Designing an antibody Fv against E. coli acyl carrier protein

The binder covers a mostly helical patch of Escherichia coli acyl carrier protein, together with an adjoining loop. Methionine and isoleucine side chains lie here beside several acidic residues.

Target sequence: MVNREIVMDYILSCFQDLVENGVEIKPDSDLVNDLGLESIKVMDLLMMLEDRFDISIPINILLDVKTPAQLMETLLPWLENK

Starting Fv: VH: EVKLLESGGGLVQPGGSLKLSCAASGFTFGDSIMNWVRQAPGKGLEWIGEIRVKSGRINYTPSLKDKFIISRDNAKNTLYLQMIKVRSEDTALYYCVRHQLPSSPHLSWGQGTLVTVSA VL: QAVVTQESALTTSPGETVTLTCRSSTGAVTDFNLPNWVQEKPDHLFTGLIGGTSNRAPGVPARFSGSLIGDKAALTITGAQTEDEAIYFCALRDDHVWVFGGGTKLTVL

Modelled complex:
């Protein structure tokens, strides 16, 4: 069983590392408009997630994600099928 | 200042084995993706593989997968390359290379250690 | 595995602008390939110049810039210097594997 709290906590910590200090990051923060996330940072995020959870993620599943909560929901099938 | 110092190179006979080391300093070693890259005489660069930070997953160039074993000891800030059943084409300078996400997107290079395979 | 292609040699003069390119056999180069540029000087001294398409490593002169141009990664040297004579390698990441190009020998005359 995948622990959703652990997954969400790690996702939020990754965004904290990728976004400038002082920006509040919530599960519903908009990755583009609120966090300013650009394509090179998406690749950094992908590699951090793959490393933490020992999975392989196609980049295309991350391209339409708009919030950390959506990211977690998108990742769950990959984490459960590990 | 990032410093990467490779060692353990030398003369080895075909079919032999050799273990290279890379001593790292000037950064948090346990937070870096570490890589081995080689350059044969008169040739370009060939990426051998990487070892990931948290998972410890090792990715190799597919054609080199059975020739090398990459490992790391974070307590000693050391990266290793075990070479298996070496051949003459494995003669090269072997470089330790650091890649750290997201803070350091460029590659940091050591000075290399020479492995010479001769009968 | 992808084949990464660079010009084998380019010649420029001090003060000129020169652009080196880096192409992948598998398709257009994007930021997701994490394009990297590395300089080799004698004797086999490698220095990372650019990572993540355009991010200059600390201490690298501002005349070096990285970008995507069309389907390729590019390294542009604006106002080349004689000390820029070197071999320049690009590296692209695809499917968890890094691949280096064959290198471009830049001559500055």
């Amino acid at each position: 069983m995948v622990n959703r709290e652990i997954v969400m906590d790690y996702i939020l910590s990754c965004f904290q590392d990728l976004v400038e200090n002082g920006v509040e990051i919530k599960p519903d923060s908009d990755l583009v408009n609120d966090l300013g996330l650009e394509s090179i940072k998406v690749m950094d995020l992908l590699m951090m997630l793959e490393d933490r959870f020992d999975i392989s993620i196609p980049i295309n599943i991350l391209l339409d994600v708009k919030t950390p909560a959506q990211l977690m929901e998108t990742l769950l099938p990959w984490l459960e099928n590990k | 200042e990032v410093k990467l110092l490779e060692s353990g190179g030398g003369l080895v006979q075909p079919g032999g084995s050799l273990k290279l080391s890379c001593a790292a300093s000037g950064f948090t070693f346990g937070d870096s993706i570490m890589n081995w890259v080689r350059q044969a005489p008169g040739k370009g660069l060939e990426w051998i593989g990487e070892i990931r930070v948290k998972s410890g997953r090792i990715n190799y160039t597919p054609s080199l997968k059975d020739k090398f074993i990459i490992s790391r000891d974070n307590a000693k800030n050391t990266l290793y390359l075990q070479m298996i059943k070496v051949r003459s084409e494995d003669t090269a300078l072997y470089y330790c290379v650091r890649h750290q996400l997201p803070s350091s997107p460029h590659l940091s290079w050591g000075q290399g250690t020479l492995v010479t395979v001769s009968a | 595995q992808a084949v990464v292609t660079q010009e084998s040699a380019l010649t420029t003069s001090p003060g000129e602008t020169v652009t080196l390119t880096c192409r992948s056999s598998t398709g257009a180069v994007t930021d997701f390939n994490l394009p990297n540029w590395v300089q080799e000087k004698p004797d086999h001294l490698f220095t990372g110049l650019i990572g993540g398409t355009s991010n200059r490593a600390p201490g690298v002169p501002a005349r070096f810039s990285g970008s995507l141009i069309g389907d390729k990664a590019a390294l542009t040297i604006t106002g080349a210097q004689t000390e820029d004579e070197a071999i320049y390698f690009c590296a692209l990441r695809d499917d968890h594997v890094w691949v280096f190009g064959g290198g471009t020998k830049l001559t500055v005359l």

Binder residues are marked HC for the heavy chain or LC for the light chain, and unmarked residues belong to the target. Numbering is sequential along each chain, not by an antibody scheme. All structures and effects on binding here are computed, not measured. Each step alters the parent, meaning the best design so far, and its changes carry forward only where stated.

1. Problem: HC G56 grazes target D51, while LC F32 lies against S39, M43, I59 and L63. What does HC G56L/LC F32V do? Solution: Predicted binding is about the same, and the parent stays. The leucine still only grazes D51, the valine keeps just M43, and HC R57 gains contact with I55. The contacts do not explain why losing the ring appears to cost so little.

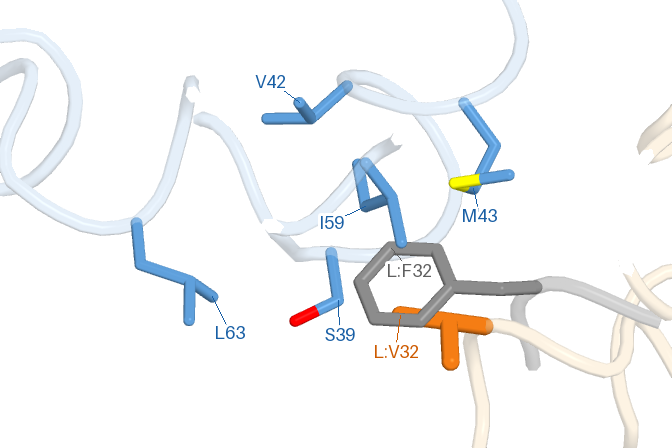
LC F32V near target S39, M43, I59 and L63, with the old side chain gray, the new one orange and target residues blue. Each close-up shows one of several predicted models, with close polar atoms joined by dashes; only those that persist from model to model count as bonds in the text.

2. Problem: HC R57 forms a salt bridge with target D54 and hydrogen-bonds to its backbone. How does HC R57E fare? Solution: The variant is predicted to bind more weakly. Those bonds disappear, and the glutamate places its negative charge close to D54. Replacing attraction with repulsion is the likely cause.

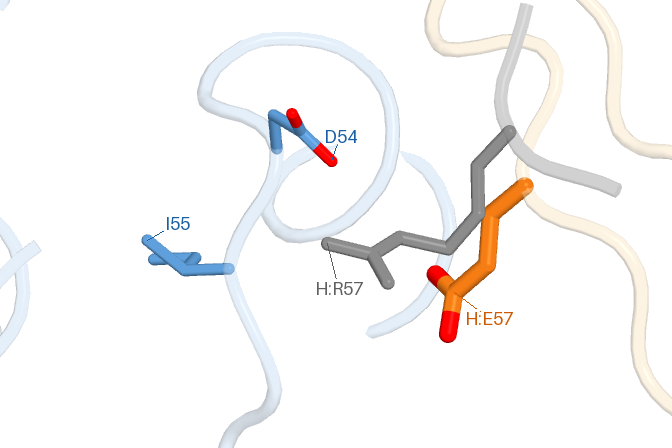
HC R57E beside target D54 and I55.

3. Problem: LC L34, in the first light-chain binding loop, rests against target M43. What follows from LC L34D? Solution: The modelled interaction gets weaker. The aspartate loses M43 and sits near the like-charged D44. Lost nonpolar contact and added repulsion probably outweigh the new contacts of HC P102 with D17 and LC D31 with S39.

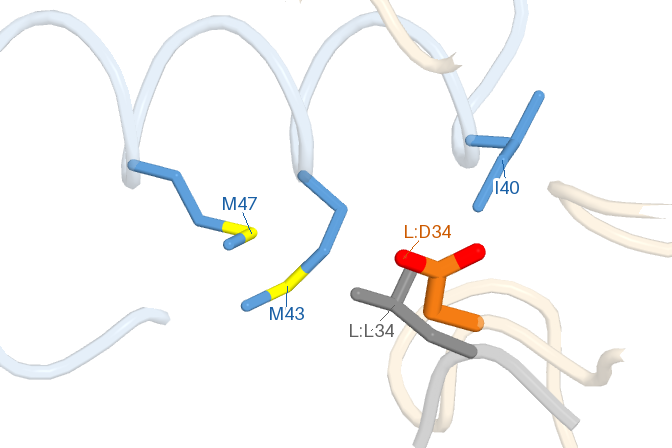
LC L34D with target I40, M43 and M47.

4. Problem: LC L34F puts an aromatic ring in place of that same leucine next to target M43. What is the effect? Solution: Predicted binding weakens. Yet the phenylalanine touches both I40 and M43, HC L101 reaches M48, and HC S103 reaches I40. These gains do not account for the result, although the rigid ring may fit the space poorly.

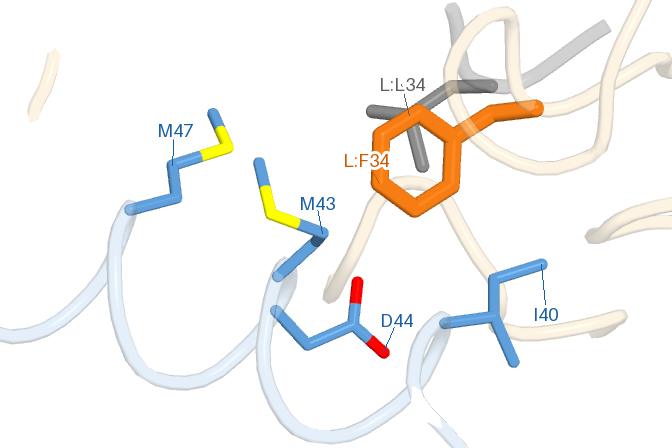
LC L34F among target I40, M43, D44 and M47.

5. Problem: HC S55 hydrogen-bonds to target D51 and touches D54, the salt-bridge partner of HC R57. What happens with HC S55D/HC R57L? Solution: The design is predicted to bind far more weakly. It cannot be placed reliably on the target, so its contacts are unknown. Adding an acid and removing a positive charge beside two aspartates is plausibly unfavorable, but the share of each change is unclear.

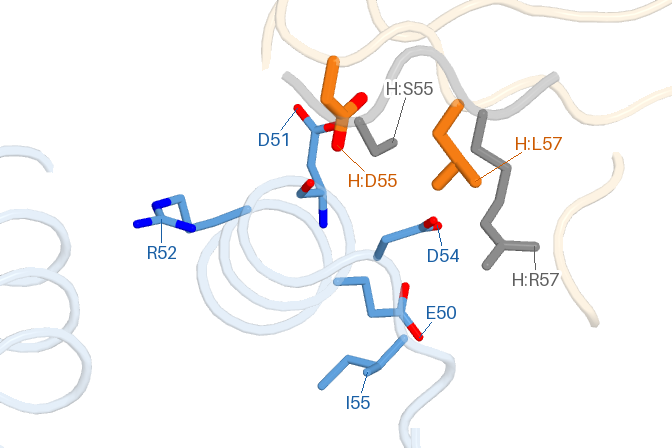
HC S55D/HC R57L laid onto the parent's pose, near target E50, D51 and D54.

6. Problem: HC K54 contacts target Y10, D51 and R52, while LC D31 hydrogen-bonds to S39 and touches I40. How does HC K54R/LC D31I compare? Solution: The modelled interaction is weaker. The arginine only brushes D51, and the isoleucine meets S39 and I40 without the hydrogen bond. HC R52 gains a salt bridge to D51, but backbone hydrogen bonds from HC positions 53 to 55 to that residue are lost. Either change could be responsible.

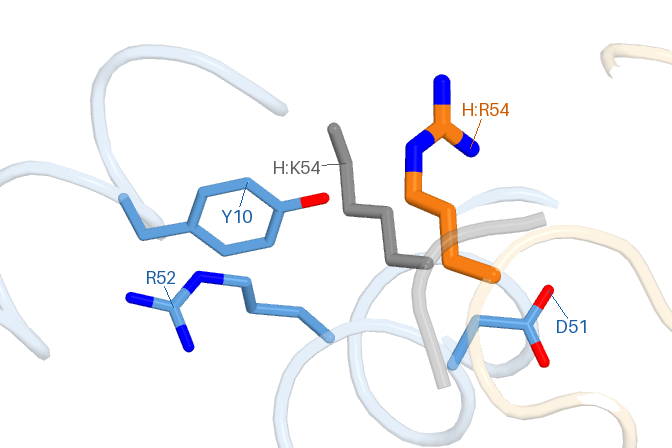
HC K54R near target Y10, D51 and R52.

7. Problem: HC G56 sits in the second heavy-chain binding loop, in marginal contact with target D51. What does HC G56P bring? Solution: Predicted binding hardly moves, and the parent is retained. The proline makes no lasting target contact, and neighboring backbone hydrogen bonds to D51 are lost. A salt bridge from HC R52 to D51 and contacts of HC R57 with E50 and I55 may compensate.

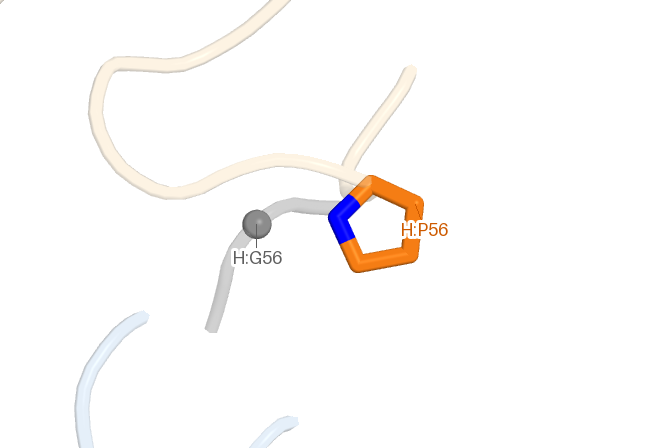
HC G56P, with no target residue near enough to be drawn.

8. Problem: In the same loop, HC V53 hydrogen-bonds through its backbone to target D51. What does HC V53P bring? Solution: The variant is predicted to bind more tightly and becomes the parent. Proline has no backbone NH to donate and instead rests against D51. Elsewhere, HC H99 meets M47, HC P102 meets M48 and LC D31 settles against S39. The ring may hold the loop in a shape that seats the Fv better.

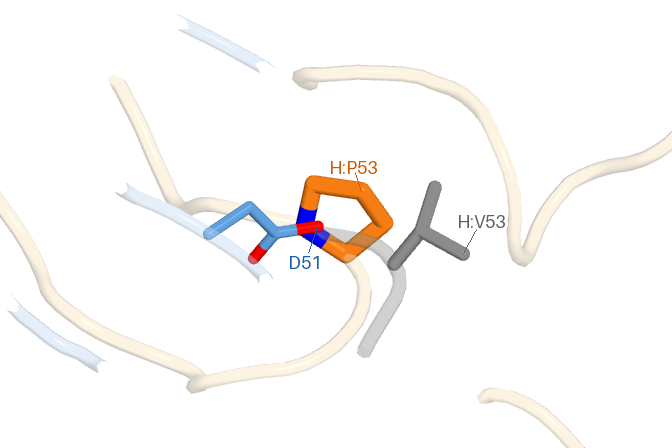
HC V53P beside target D51.

9. Problem: In this parent, HC R52 forms a salt bridge with target E50, touches D51 and hydrogen-bonds to the backbones of E50 and I55. How does HC R52F fare? Solution: The modelled interaction gets stronger, and the change is kept. The phenylalanine lies against M47 and D51, while HC R57 takes up a hydrogen bond to the I55 backbone. Covering methionine may be worth more than polar bonds that must compete with water.

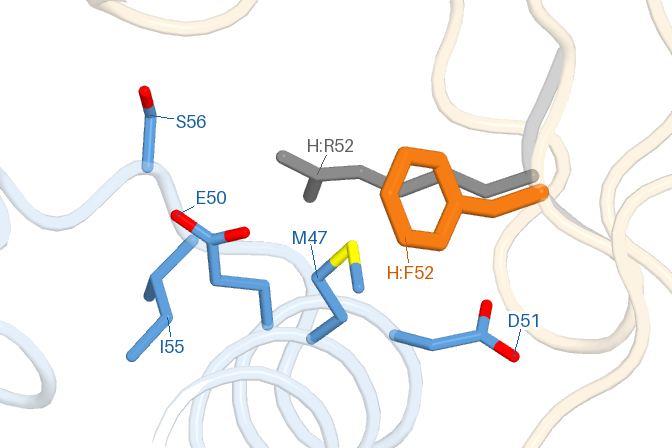
HC R52F with target M47, E50, D51 and I55.

10. Problem: HC S55 hydrogen-bonds to target D51 and contacts D54, and LC N55 just reaches I40. What comes of HC S55H/LC N55M? Solution: The pair is predicted to bind more weakly. The histidine keeps the backbone bond to D51, loses the side-chain bond and trades D54 for target R52. The methionine only skims I40 and K41. HC P53 and HC K54 stop nestling against D51, which suggests that histidine displaces the loop, though the changes are not separated.

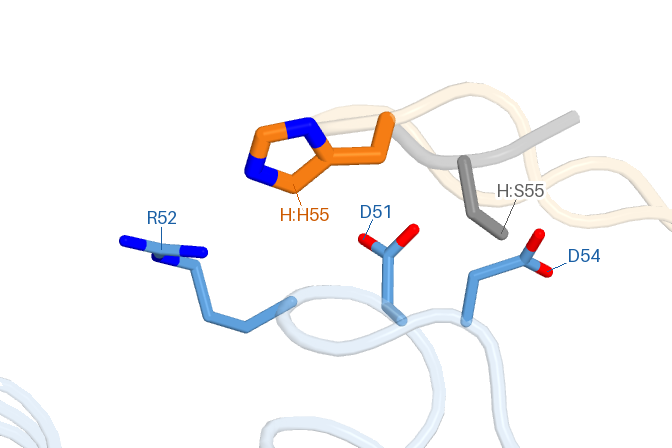
HC S55H near target D51, R52 and D54.

11. Problem: HC P102, in the third heavy-chain binding loop, leans on target D44. What is the effect of HC P102L? Solution: The modelled interaction is essentially unchanged, so the proline stays. The leucine reaches L18 and M48 and makes a backbone hydrogen bond to D44. These gains may be offset by the loss of proline's rigidity.

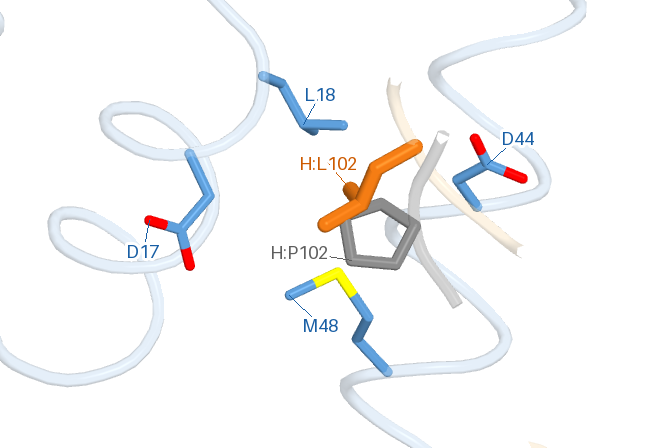
HC P102L among target D17, L18, D44 and M48.

12. Problem: HC I33 makes glancing contact with target M47, and LC L34 now touches both M43 and M47. What happens with HC I33W/LC L34M? Solution: The design is predicted to bind more tightly, and both changes enter the parent. The tryptophan lies against M47, and the methionine keeps M43 and M47. HC F52 trades M47 for E50, and HC P102 gains I40. A better nonpolar fit around the target's methionines is likely, but neither change can be credited alone.

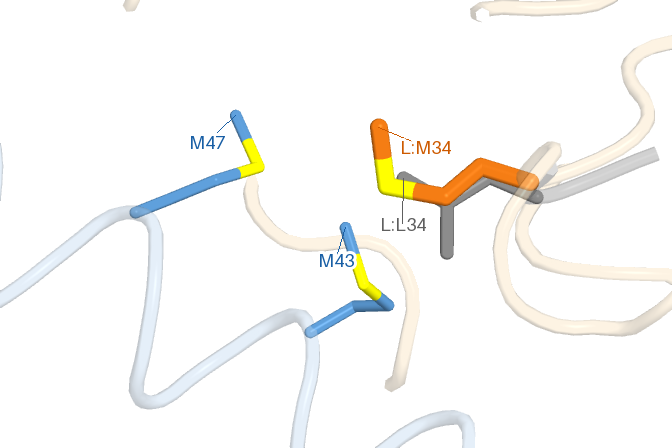
LC L34M beside target M43 and M47.

13. Problem: HC S55 still hydrogen-bonds to target D51 and touches D54. How does HC S55Y compare? Solution: The modelled interaction weakens. Like histidine, tyrosine keeps the backbone bond to D51, gives up the side-chain bond and meets target R52 instead of D54. HC K54 loses some contact with D51, and HC L101 leaves M47 and M48. Despite gains by HC F52 and HC R57, a bulky ring here seems to unsettle the wider interface.

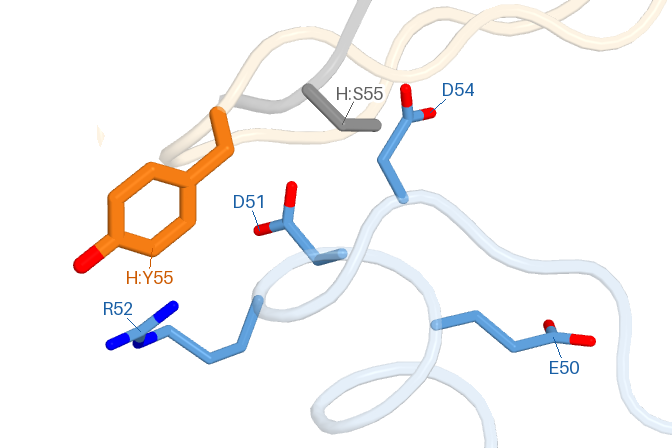
HC S55Y with target E50, D51, R52 and D54.

14. Problem: HC P53 rests against target D51, and HC P102 against I40, M43 and D44. What follows from HC P53R/HC P102Y? Solution: Weaker binding is predicted. The arginine forms a salt bridge with D51, and the tyrosine touches M43 and M47 with a backbone bond to D44. However, HC L101 loses M47 and M48, and LC D31 loses I40. Removing both prolines may loosen the loops, or the tyrosine may crowd out its neighbor.

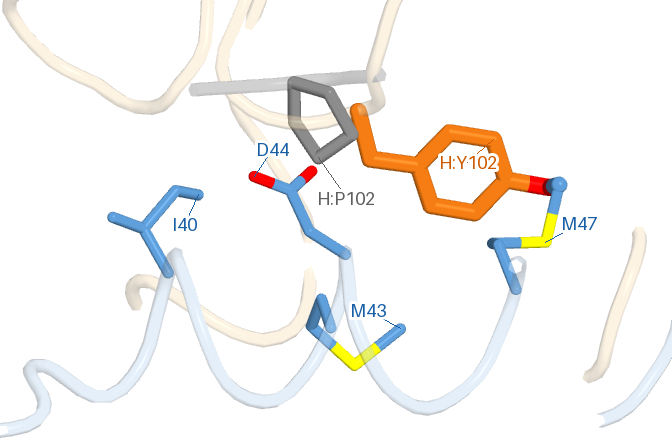
HC P102Y near target I40, M43, D44 and M47.

15. Problem: LC F32 covers target S39, M43, I59 and L63. What does LC F32Y do? Solution: Predicted binding stays level, and the phenylalanine remains. The tyrosine covers the same residues, and its hydroxyl finds no hydrogen-bond partner on the target, so the two rings probably do the same job.

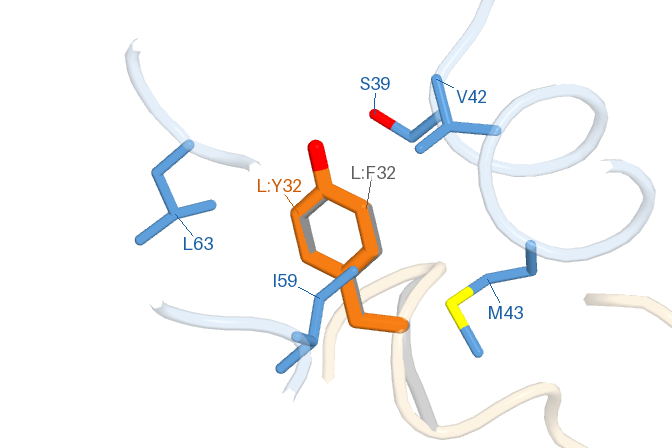
LC F32Y against target S39, M43, I59 and L63.

16. Problem: LC D31 contacts target S39 and I40, and LC G52 lightly brushes I40. How does LC D31N/LC G52K fare? Solution: The modelled interaction is about as strong as before, and neither change is kept. The asparagine hydrogen-bonds to S39, the lysine forms a salt bridge with D44, and both touch I40. These and other gains may be cancelled as HC L101 loses M48 and HC P102 loses I40 and M43.

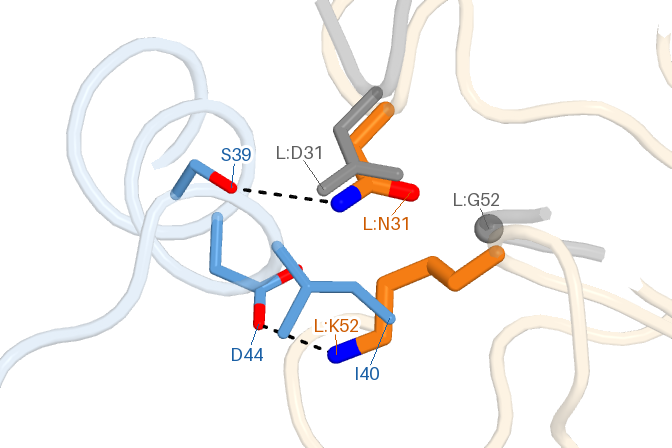
LC D31N/LC G52K with target S39, I40 and D44.

17. Problem: HC S55 bonds to target D51 through both its backbone and its hydroxyl. What comes of HC S55A? Solution: The variant is predicted to bind about as well as the parent, which stays. The alanine keeps the backbone bond and the contacts with D51 and D54. Set beside histidine and tyrosine, this suggests that small size matters more here than the hydroxyl.

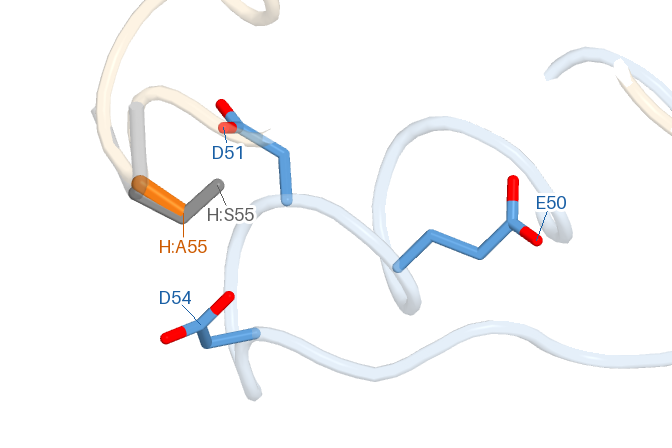
HC S55A beside target E50, D51 and D54.

The best design is the one from step 12, carrying HC I33W/HC R52F/HC V53P/LC L34M. It is predicted to bind far more tightly than the starting Fv, and its interface is modelled with confidence.

Final Fv: VH: EVKLLESGGGLVQPGGSLKLSCAASGFTFGDSWMNWVRQAPGKGLEWIGEIFPKSGRINYTPSLKDKFIISRDNAKNTLYLQMIKVRSEDTALYYCVRHQLPSSPHLSWGQGTLVTVSA VL: QAVVTQESALTTSPGETVTLTCRSSTGAVTDFNMPNWVQEKPDHLFTGLIGGTSNRAPGVPARFSGSLIGDKAALTITGAQTEDEAIYFCALRDDHVWVFGGGTKLTVL

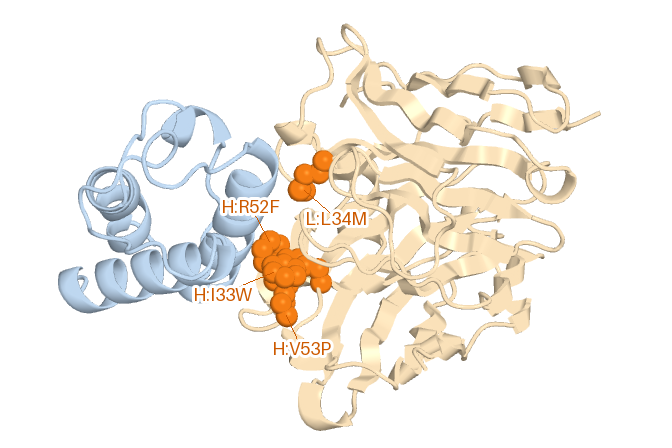
The whole final complex, with the target pale blue, the binder pale orange and the side chains of HC I33W/HC R52F/HC V53P/LC L34M as orange spheres.

On this target, the predictions favor nonpolar cover for I40, M43, M47 and M48, supplied by HC W33, HC L101, HC P102, LC F32 and LC M34. LC position 34 suits leucine or methionine better than an acid or a phenyl ring. LC position 32 is more forgiving, accepting tyrosine and, in a paired change, valine.

Along target E50, D51 and D54, the predictions favor phenylalanine at HC 52, proline at HC 53, a small neutral residue at HC 55 and arginine at HC 57, with the backbones of HC K54 and HC S55 bonding to D51. Hydrogen bonds from HC S103 to D44 and from LC H96 to E50, S56 and I57 complete the modelled interface, though no step varies those two positions. The predictions argue against acids facing D44 or D54 and against bulky rings at HC 55. An extra contact or salt bridge is not enough by itself to strengthen predicted binding, so each change is best judged together with what its neighbors gain and lose.